Target, a nucleotidyltransferase domain-containing protein from Gammaproteobacteria: MIEQDFIRCKRQLLKLAEADPQINALWLYGSHAKGLAHEYSDLDLAVQFTRHETDVFTRRMRPEMLLIDWQQSLQLGDGQLSVIDLMQAPILLGIEVIQANTLWYCRERGLMMQGVGKIMSRYEIDYLQQEKITAAEGYGR

Starting design, an 87-residue minibinder: SEEEERRELEYQAKVLMLALKNLAKYASPEQREEADEAEEEFERAKNSGENDEETEELMEKAAVRLLEILERIKEVAREEKEKEGAQ

Predicted starting complex, target first:
Amino acid sequence: MIEQDFIRCKRQLLKLAEADPQINALWLYGSHAKGLAHEYSDLDLAVQFTRHETDVFTRRMRPEMLLIDWQQSLQLGDGQLSVIDLMQAPILLGIEVIQANTLWYCRERGLMMQGVGKIMSRYEIDYLQQEKITAAEGYGR
Amino acid sequence: SEEEERRELEYQAKVLMLALKNLAKYASPEQREEADEAEEEFERAKNSGENDEETEELMEKAAVRLLEILERIKEVAREEKEKEGAQ
Repeated sequence: MIEQDFIRCKRQLLKLAEADPQINALWLYGSHAKGLAHEYSDLDLAVQFTRHETDVFTRRMRPEMLLIDWQQSLQLGDGQLSVIDLMQAPILLGIEVIQANTLWYCRERGLMMQGVGKIMSRYEIDYLQQEKITAAEGYGR
Repeated sequence: SEEEERRELEYQAKVLMLALKNLAKYASPEQREEADEAEEEFERAKNSGENDEETEELMEKAAVRLLEILERIKEVAREEKEKEGAQ
């Protein structure tokens, strides 16, 4: 995405996120957040939704519905935009978003911090548990 | 209500079909066939003219299948993107 389109998309996305009460926080990640973007780099976005959705199908549909709406609103072509639900992402992808440290919009900071904290805690637990299993297998006793 | 749930399901299926189109270049021939089959199953149930519970269950099953196929294709797309970023 060229710089002019990126600037336009950022401006519009801030307005779209503020106008949509389902969205608590919006991050940029990927090549644009790292300063490594080129003309064909897609726009990688992560969203924290305001409320947990208990129905699995409905919950998984939320980022897809945003993707289609935002693709149309931003006048982007196929594959130029990616939207993930941060709280449903694989652990390593969630860590990538947090490490990119590029928060574009936040409605409620407390809720945002709780979500980031859950991801960090899950990473610590799963990583430490895997190391314990590997160490135990290595000793064979 | 049942009417609201059906309209929502129809919209969700439309979103899934558009999302699959967005990622078509990452789909294997087998994944494309699976997606086409699920889309046809959804459309057959929707266009049957029946509004009973069994018809809605067929539509739901097809939409869940579309979502599952989409998630697998998204993993392929993410892997291809990682290869590009490593260069």

The site was mostly helical. It offered a hydrophobic patch (target Phe57, Met61, Met65, Leu67 and Ile68) and charged residues including Arg60, Glu64, Asp42 and Asp44. The binder met it with helices 1 and 3.

All structures and binding effects here were computed, not measured. Each mutant was compared with the baseline, the best design up to that point, and swaps always refer to binder residues.

## Leu16Pro + Lys74Met

Leu16, in helix 1, rested against target Phe57 and Met61, while Lys74, in helix 3, formed a salt bridge with target Glu64. According to the prediction, this mutant bound far worse than the baseline. It docked differently, with Pro16 grazing target Asn101 and Met74 against target Ile95, Gln99 and Tyr123. Proline disrupts helices and methionine cannot pair charges, so either swap could have been responsible.

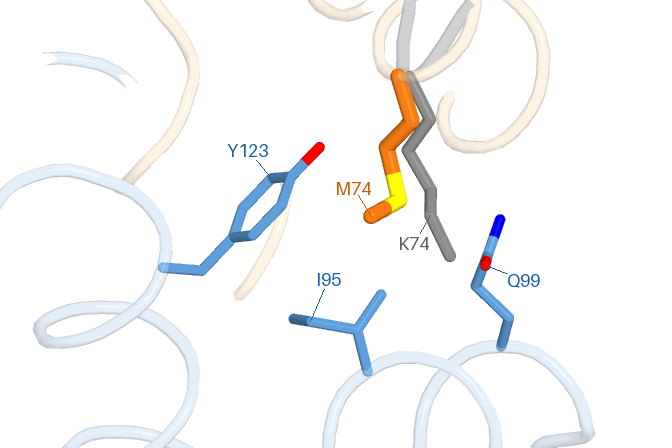
Lys74Met near target Ile95, Gln99 and Tyr123, with the old binder laid onto the new pose (old side chain gray, new orange, target residues blue). Dashes in these pictures mark polar contacts in a single prediction; the description keeps to bonds found in a majority of the models.

## Arg7Met

Arg7, early in helix 1, had no lasting contact with the target. Swapping it yielded predicted binding about equal to the baseline's. Met7 also stayed clear, which probably explained the indifference.

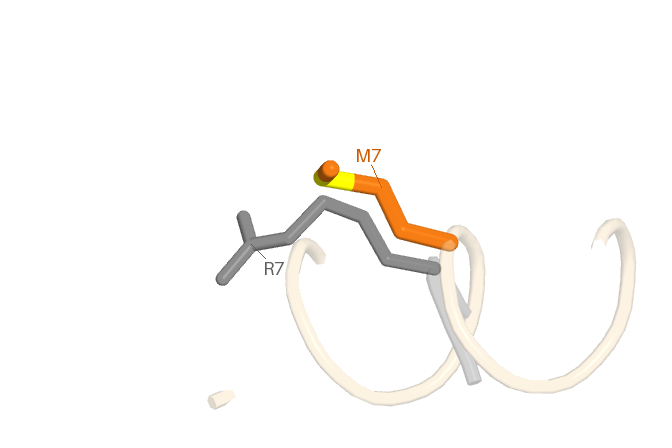
Arg7Met, with no target residue close enough to draw.

## Leu16Lys + Lys74Asn

These swaps again replaced the leucine on target Phe57 and Met61 and the lysine paired with target Glu64. I'd call the pair a heavy loser for predicted binding. No reliable docking arrangement emerged. Lysine would have brought charge to a greasy patch, and asparagine was short and neutral, so both were plausible culprits.

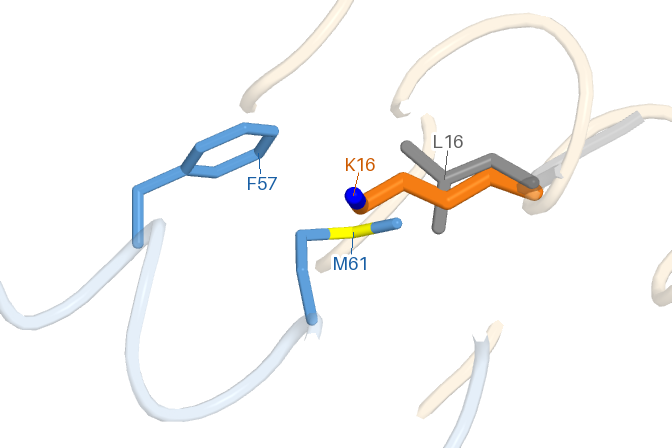
Leu16Lys laid onto the earlier design's pose, beside target Phe57 and Met61.

## Gly85Glu

Gly85 sat at the end of helix 3 without steadily touching the target. The computed effect on binding was essentially null. Glu85 likewise found no partner. Elsewhere, binder Glu71 gained a salt bridge to target Arg60, without evident benefit.

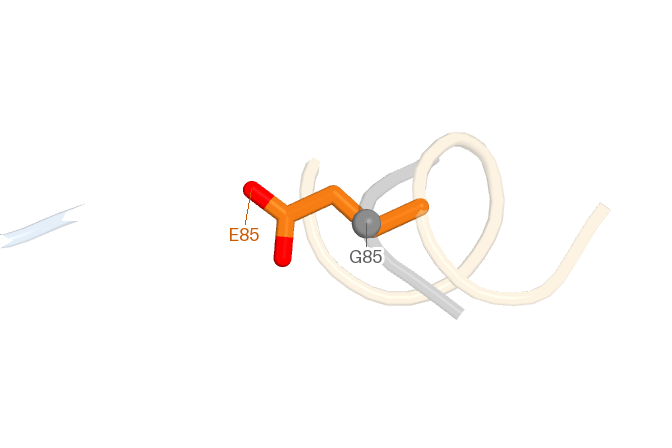
Gly85Glu, with no target residue within drawing range.

## Gln12Trp + Ala19Val

In helix 1, Gln12 lay against target Phe57 and Met61, and Ala19 just brushed target Glu64 and Ile68. So, mutant versus baseline: they were predicted to bind about the same. Trp12 added target Thr58 to its contacts, Val19 settled against target Glu64, Leu67 and Ile68, and binder Asn22 hydrogen-bonded to the backbone of target Gly79. However, binder Tyr11 lost its hydrogen bond to target Asp69, and binder Leu16 left target Phe57. Gains and losses may have cancelled.

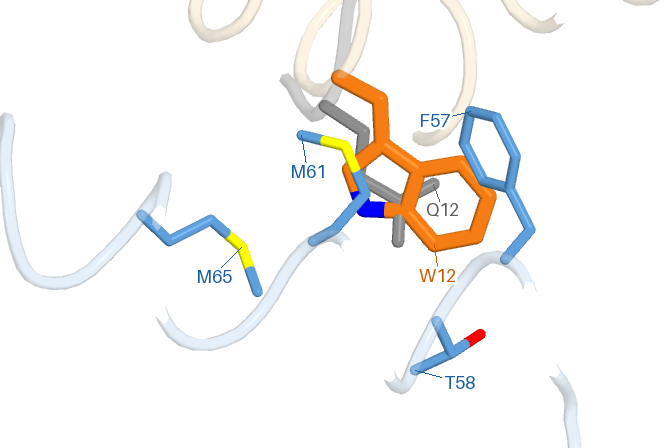
Gln12Trp with target Phe57, Thr58, Met61 and Met65.

## Val64Tyr

Binder Val64, in helix 3, leaned on target Phe57. According to the prediction, the tyrosine mutant bound much like the baseline. Tyr64 touched the same residue, suggesting that a ring fitted here but added little.

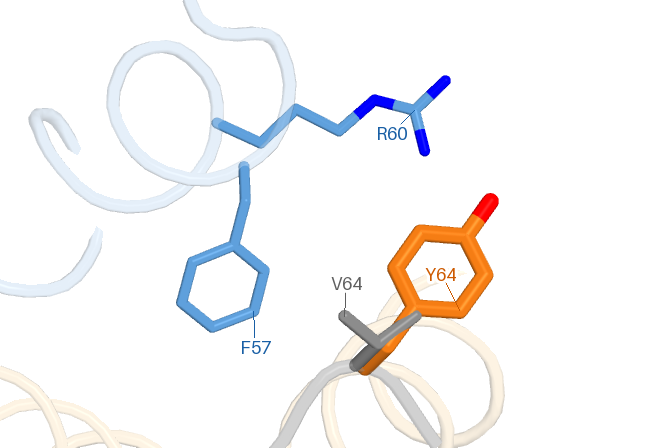
Val64Tyr with target Phe57 and Arg60.

## Leu70His + Lys74Leu

Both helix 3 residues engaged target Glu64, Leu70 through packing and Lys74 through charge. These swaps yielded a far looser binder in the model, with no dependable placement on the target. Losing the salt bridge was a likely cause, although His70 could also have contributed.

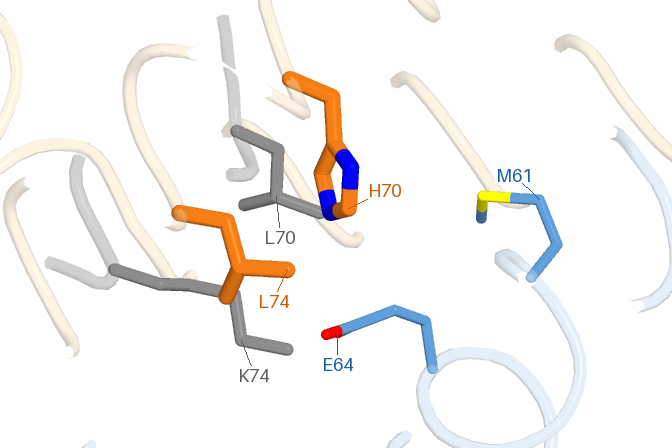
Leu70His + Lys74Leu with target Met61 and Glu64.

## Glu8Leu + Lys74Tyr

Glu8, in helix 1, only skimmed target Met65, while Lys74 held its salt bridge to target Glu64. I'd call this combination a large loss in predicted binding. Leu8 remained peripheral, Tyr74 packed against and hydrogen-bonded to target Glu64, and binder Glu71 paired with target Arg60. A neutral hydrogen bond apparently could not replace the charge pair, though Lys74 was never swapped alone.

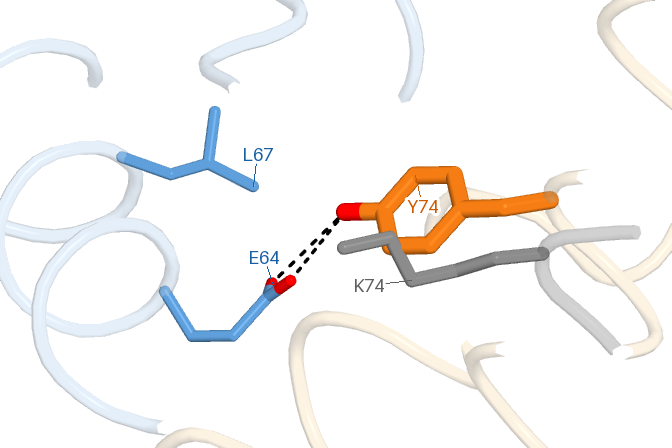
Lys74Tyr with target Glu64 and Leu67.

## Leu18Trp + Ala19Met

Leu18, in helix 1, contacted target Ile68, and neighboring Ala19 lightly touched target Glu64 and Ile68. The computed effect was plainly unfavorable. Trp18 kept target Ile68 and reached target Asp78, while Met19 covered target Glu64, Leu67 and Ile68. Binder Leu67 and Glu71 gained contacts too, but binder Val15 lost target Met61 and Glu64, and binder Tyr11 lost its hydrogen bond. The added bulk may have shifted helix 1.

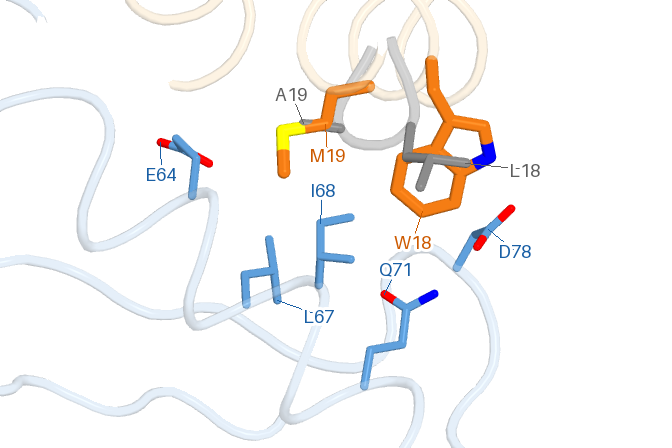
Leu18Trp + Ala19Met with target Glu64, Leu67, Ile68, Gln71 and Asp78.

## Leu16Gln

This time Leu16, on target Phe57 and Met61, was swapped alone. Mutant versus baseline: the mutant was expected to bind far more weakly. The model could not place it with confidence. Glutamine is roughly leucine's size but polar, so the patch seemed to require hydrophobic character.

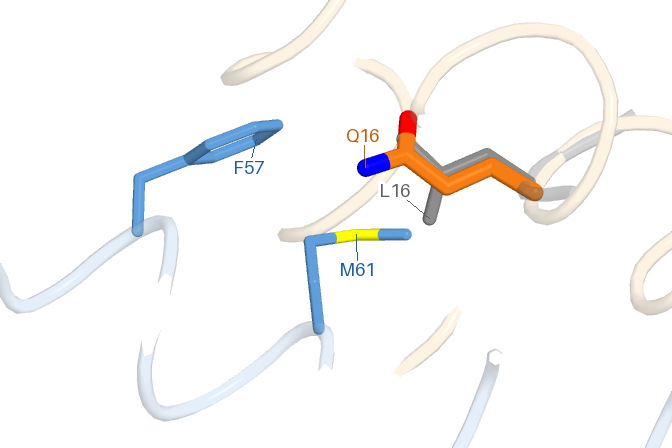
Leu16Gln laid onto the earlier design's pose, beside target Phe57 and Met61.

## Asn22Ala + Ala77Lys

Asn22, in helix 1, hydrogen-bonded to target Gln71 and touched target Asp78. Ala77, in helix 3, had no steady partner. According to the prediction, this mutant bound better, and it became the baseline.

Ala22 retained only the Asp78 contact, while Lys77 formed a salt bridge with target Asp42. Binder Gln12 gained target Met65, binder Leu67 gained target Met61, and binder Glu71 paired with target Arg60. Binder Tyr11 lost its hydrogen bond, and binder Leu18 left target Ile68. Extra positive charge facing an acidic loop was a plausible benefit, but neither swap was tested separately.

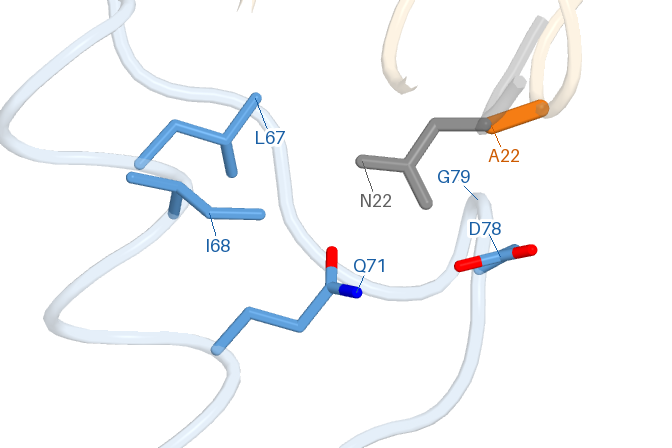
Asn22Ala with target Leu67, Ile68, Gln71, Asp78 and Gly79.

## Val64Tyr + Glu71Tyr

In this baseline, binder Val64 touched target Phe57, and binder Glu71 was salt-bridged to target Arg60. The swaps yielded a binder predicted to be roughly equivalent, and were not kept. Tyr64 stayed on Phe57, while Tyr71 lay against Arg60 and hydrogen-bonded to its backbone. Binder Glu68 took over the salt bridge, perhaps compensating, and binder Leu67 lost target Met61.

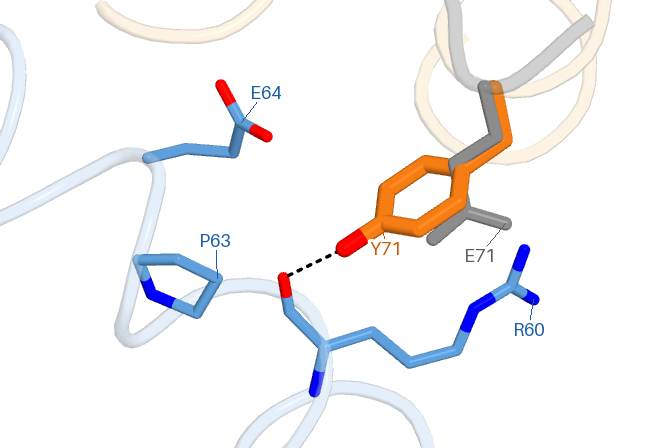
Glu71Tyr with target Arg60, Pro63 and Glu64.

## Ala19His

Ala19 now made only glancing contact with target Glu64. I'd call histidine a winner for predicted binding, and it was carried into the baseline. His19 hydrogen-bonded to target Glu64 and packed against both it and target Leu67. Valine and methionine had also packed here without a net gain, so the polar ring's hydrogen bond may have mattered, although companion swaps clouded that comparison.

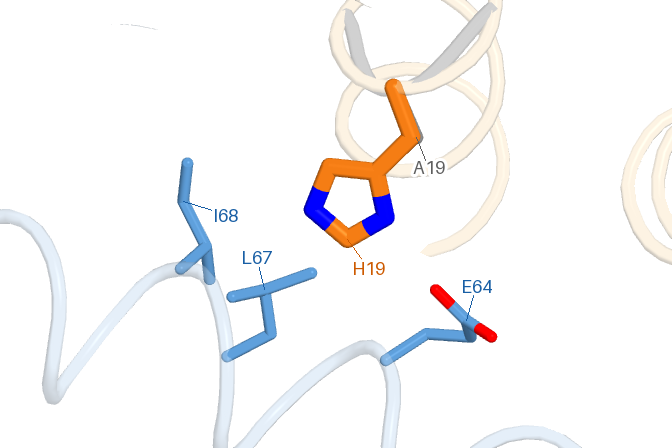
Ala19His with target Glu64, Leu67 and Ile68.

## Gln12Ile + Ala22His

Gln12 rested on target Met61 and Met65, and Ala22 on target Asp78. The computed effect was strongly unfavorable. Ile12 added target Phe57, and His22 added a hydrogen bond to target Asp78, yet binder Leu16 and Ala63 both lost hold of Phe57. The new contacts may have displaced more valuable ones, though neither swap could be singled out.

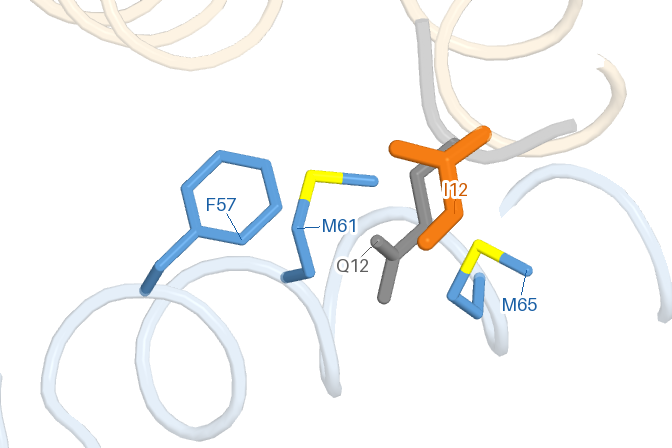
Gln12Ile with target Phe57, Met61 and Met65.

## Leu16Asn

Leu16 still lay across target Phe57 and Met61. Against the baseline, the asparagine mutant was predicted to bind far more weakly, and no trustworthy complex emerged. As with glutamine, a polar amide probably made a poor partner for these nonpolar side chains.

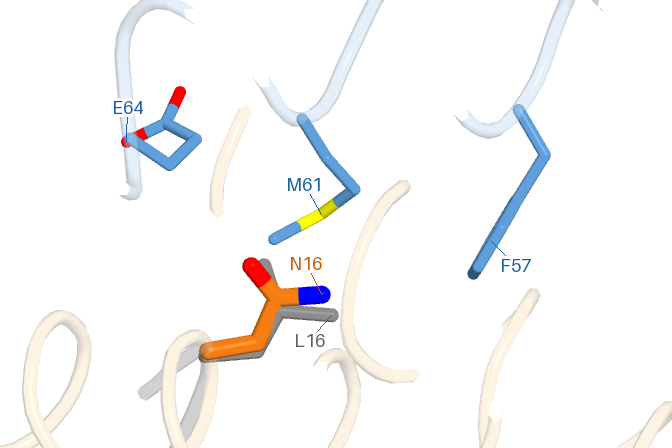
Leu16Asn with target Phe57, Met61 and Glu64.

## Met17Pro

Met17, within helix 1, made no consistent target contact. According to the prediction, the proline mutant bound far worse. Pro17 made none either, while binder Glu60 came near the like-charged target Asp55. The contacts explained little. Proline lacks the backbone hydrogen that helices depend on, so it probably disturbed the helix carrying Leu16 and His19.

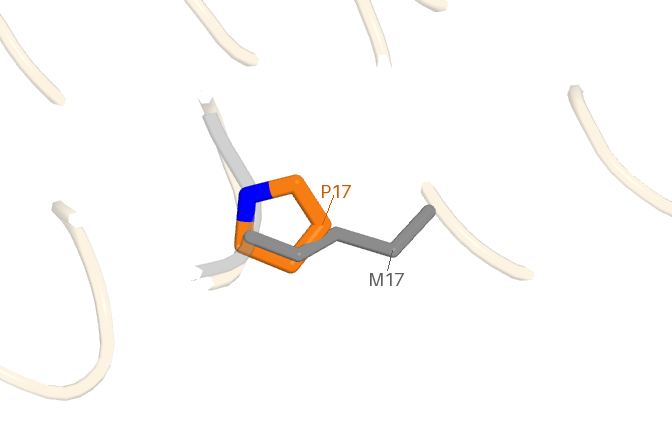
Met17Pro, with no target residue near enough to show.

## The overall best design

The best design combined Ala19His + Asn22Ala + Ala77Lys. It was predicted to bind better than the start, through a confidently modelled interface.

Final sequence: SEEEERRELEYQAKVLMLHLKALAKYASPEQREEADEAEEEFERAKNSGENDEETEELMEKAAVRLLEILERIKEVKREEKEKEGAQ

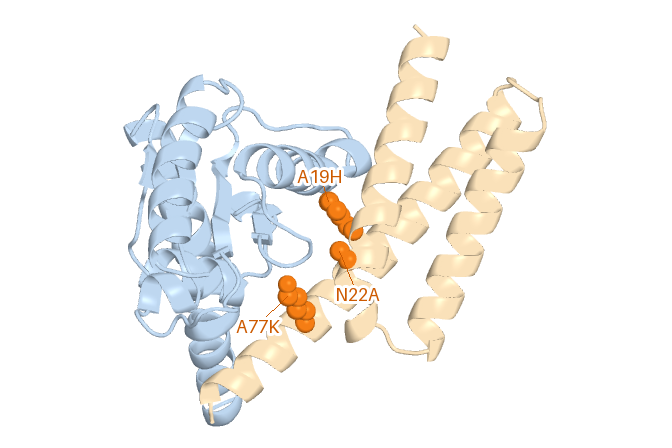
The whole final complex, with the target pale blue, the binder pale orange and side chains that differ from the start as orange spheres.

## What the target wanted

The predictions favored hydrophobic cover over target Phe57 and Met61, most clearly from binder Leu16, supported by Ala63, Val64 and Leu67. Binder Tyr11, Gln12 and Val15 extended that cover to target Met65 and Ile68.

Around target Glu64, they favored a hydrogen-bonding histidine at binder position 19 and, apparently, positive charge at 74, with Leu70 packing alongside. Binder Lys77 and Lys81 complemented the acidic patch of target Asp42 and Asp44, although Lys77's benefit could not be separated from that of the small Ala22. Binder positions 7, 64, 71 and 85 tolerated the swaps tried.

The predictions argued against polar residues at binder position 16, proline within helix 1, giving up Lys74, and larger side chains that gained contacts at the expense of existing hydrophobic packing.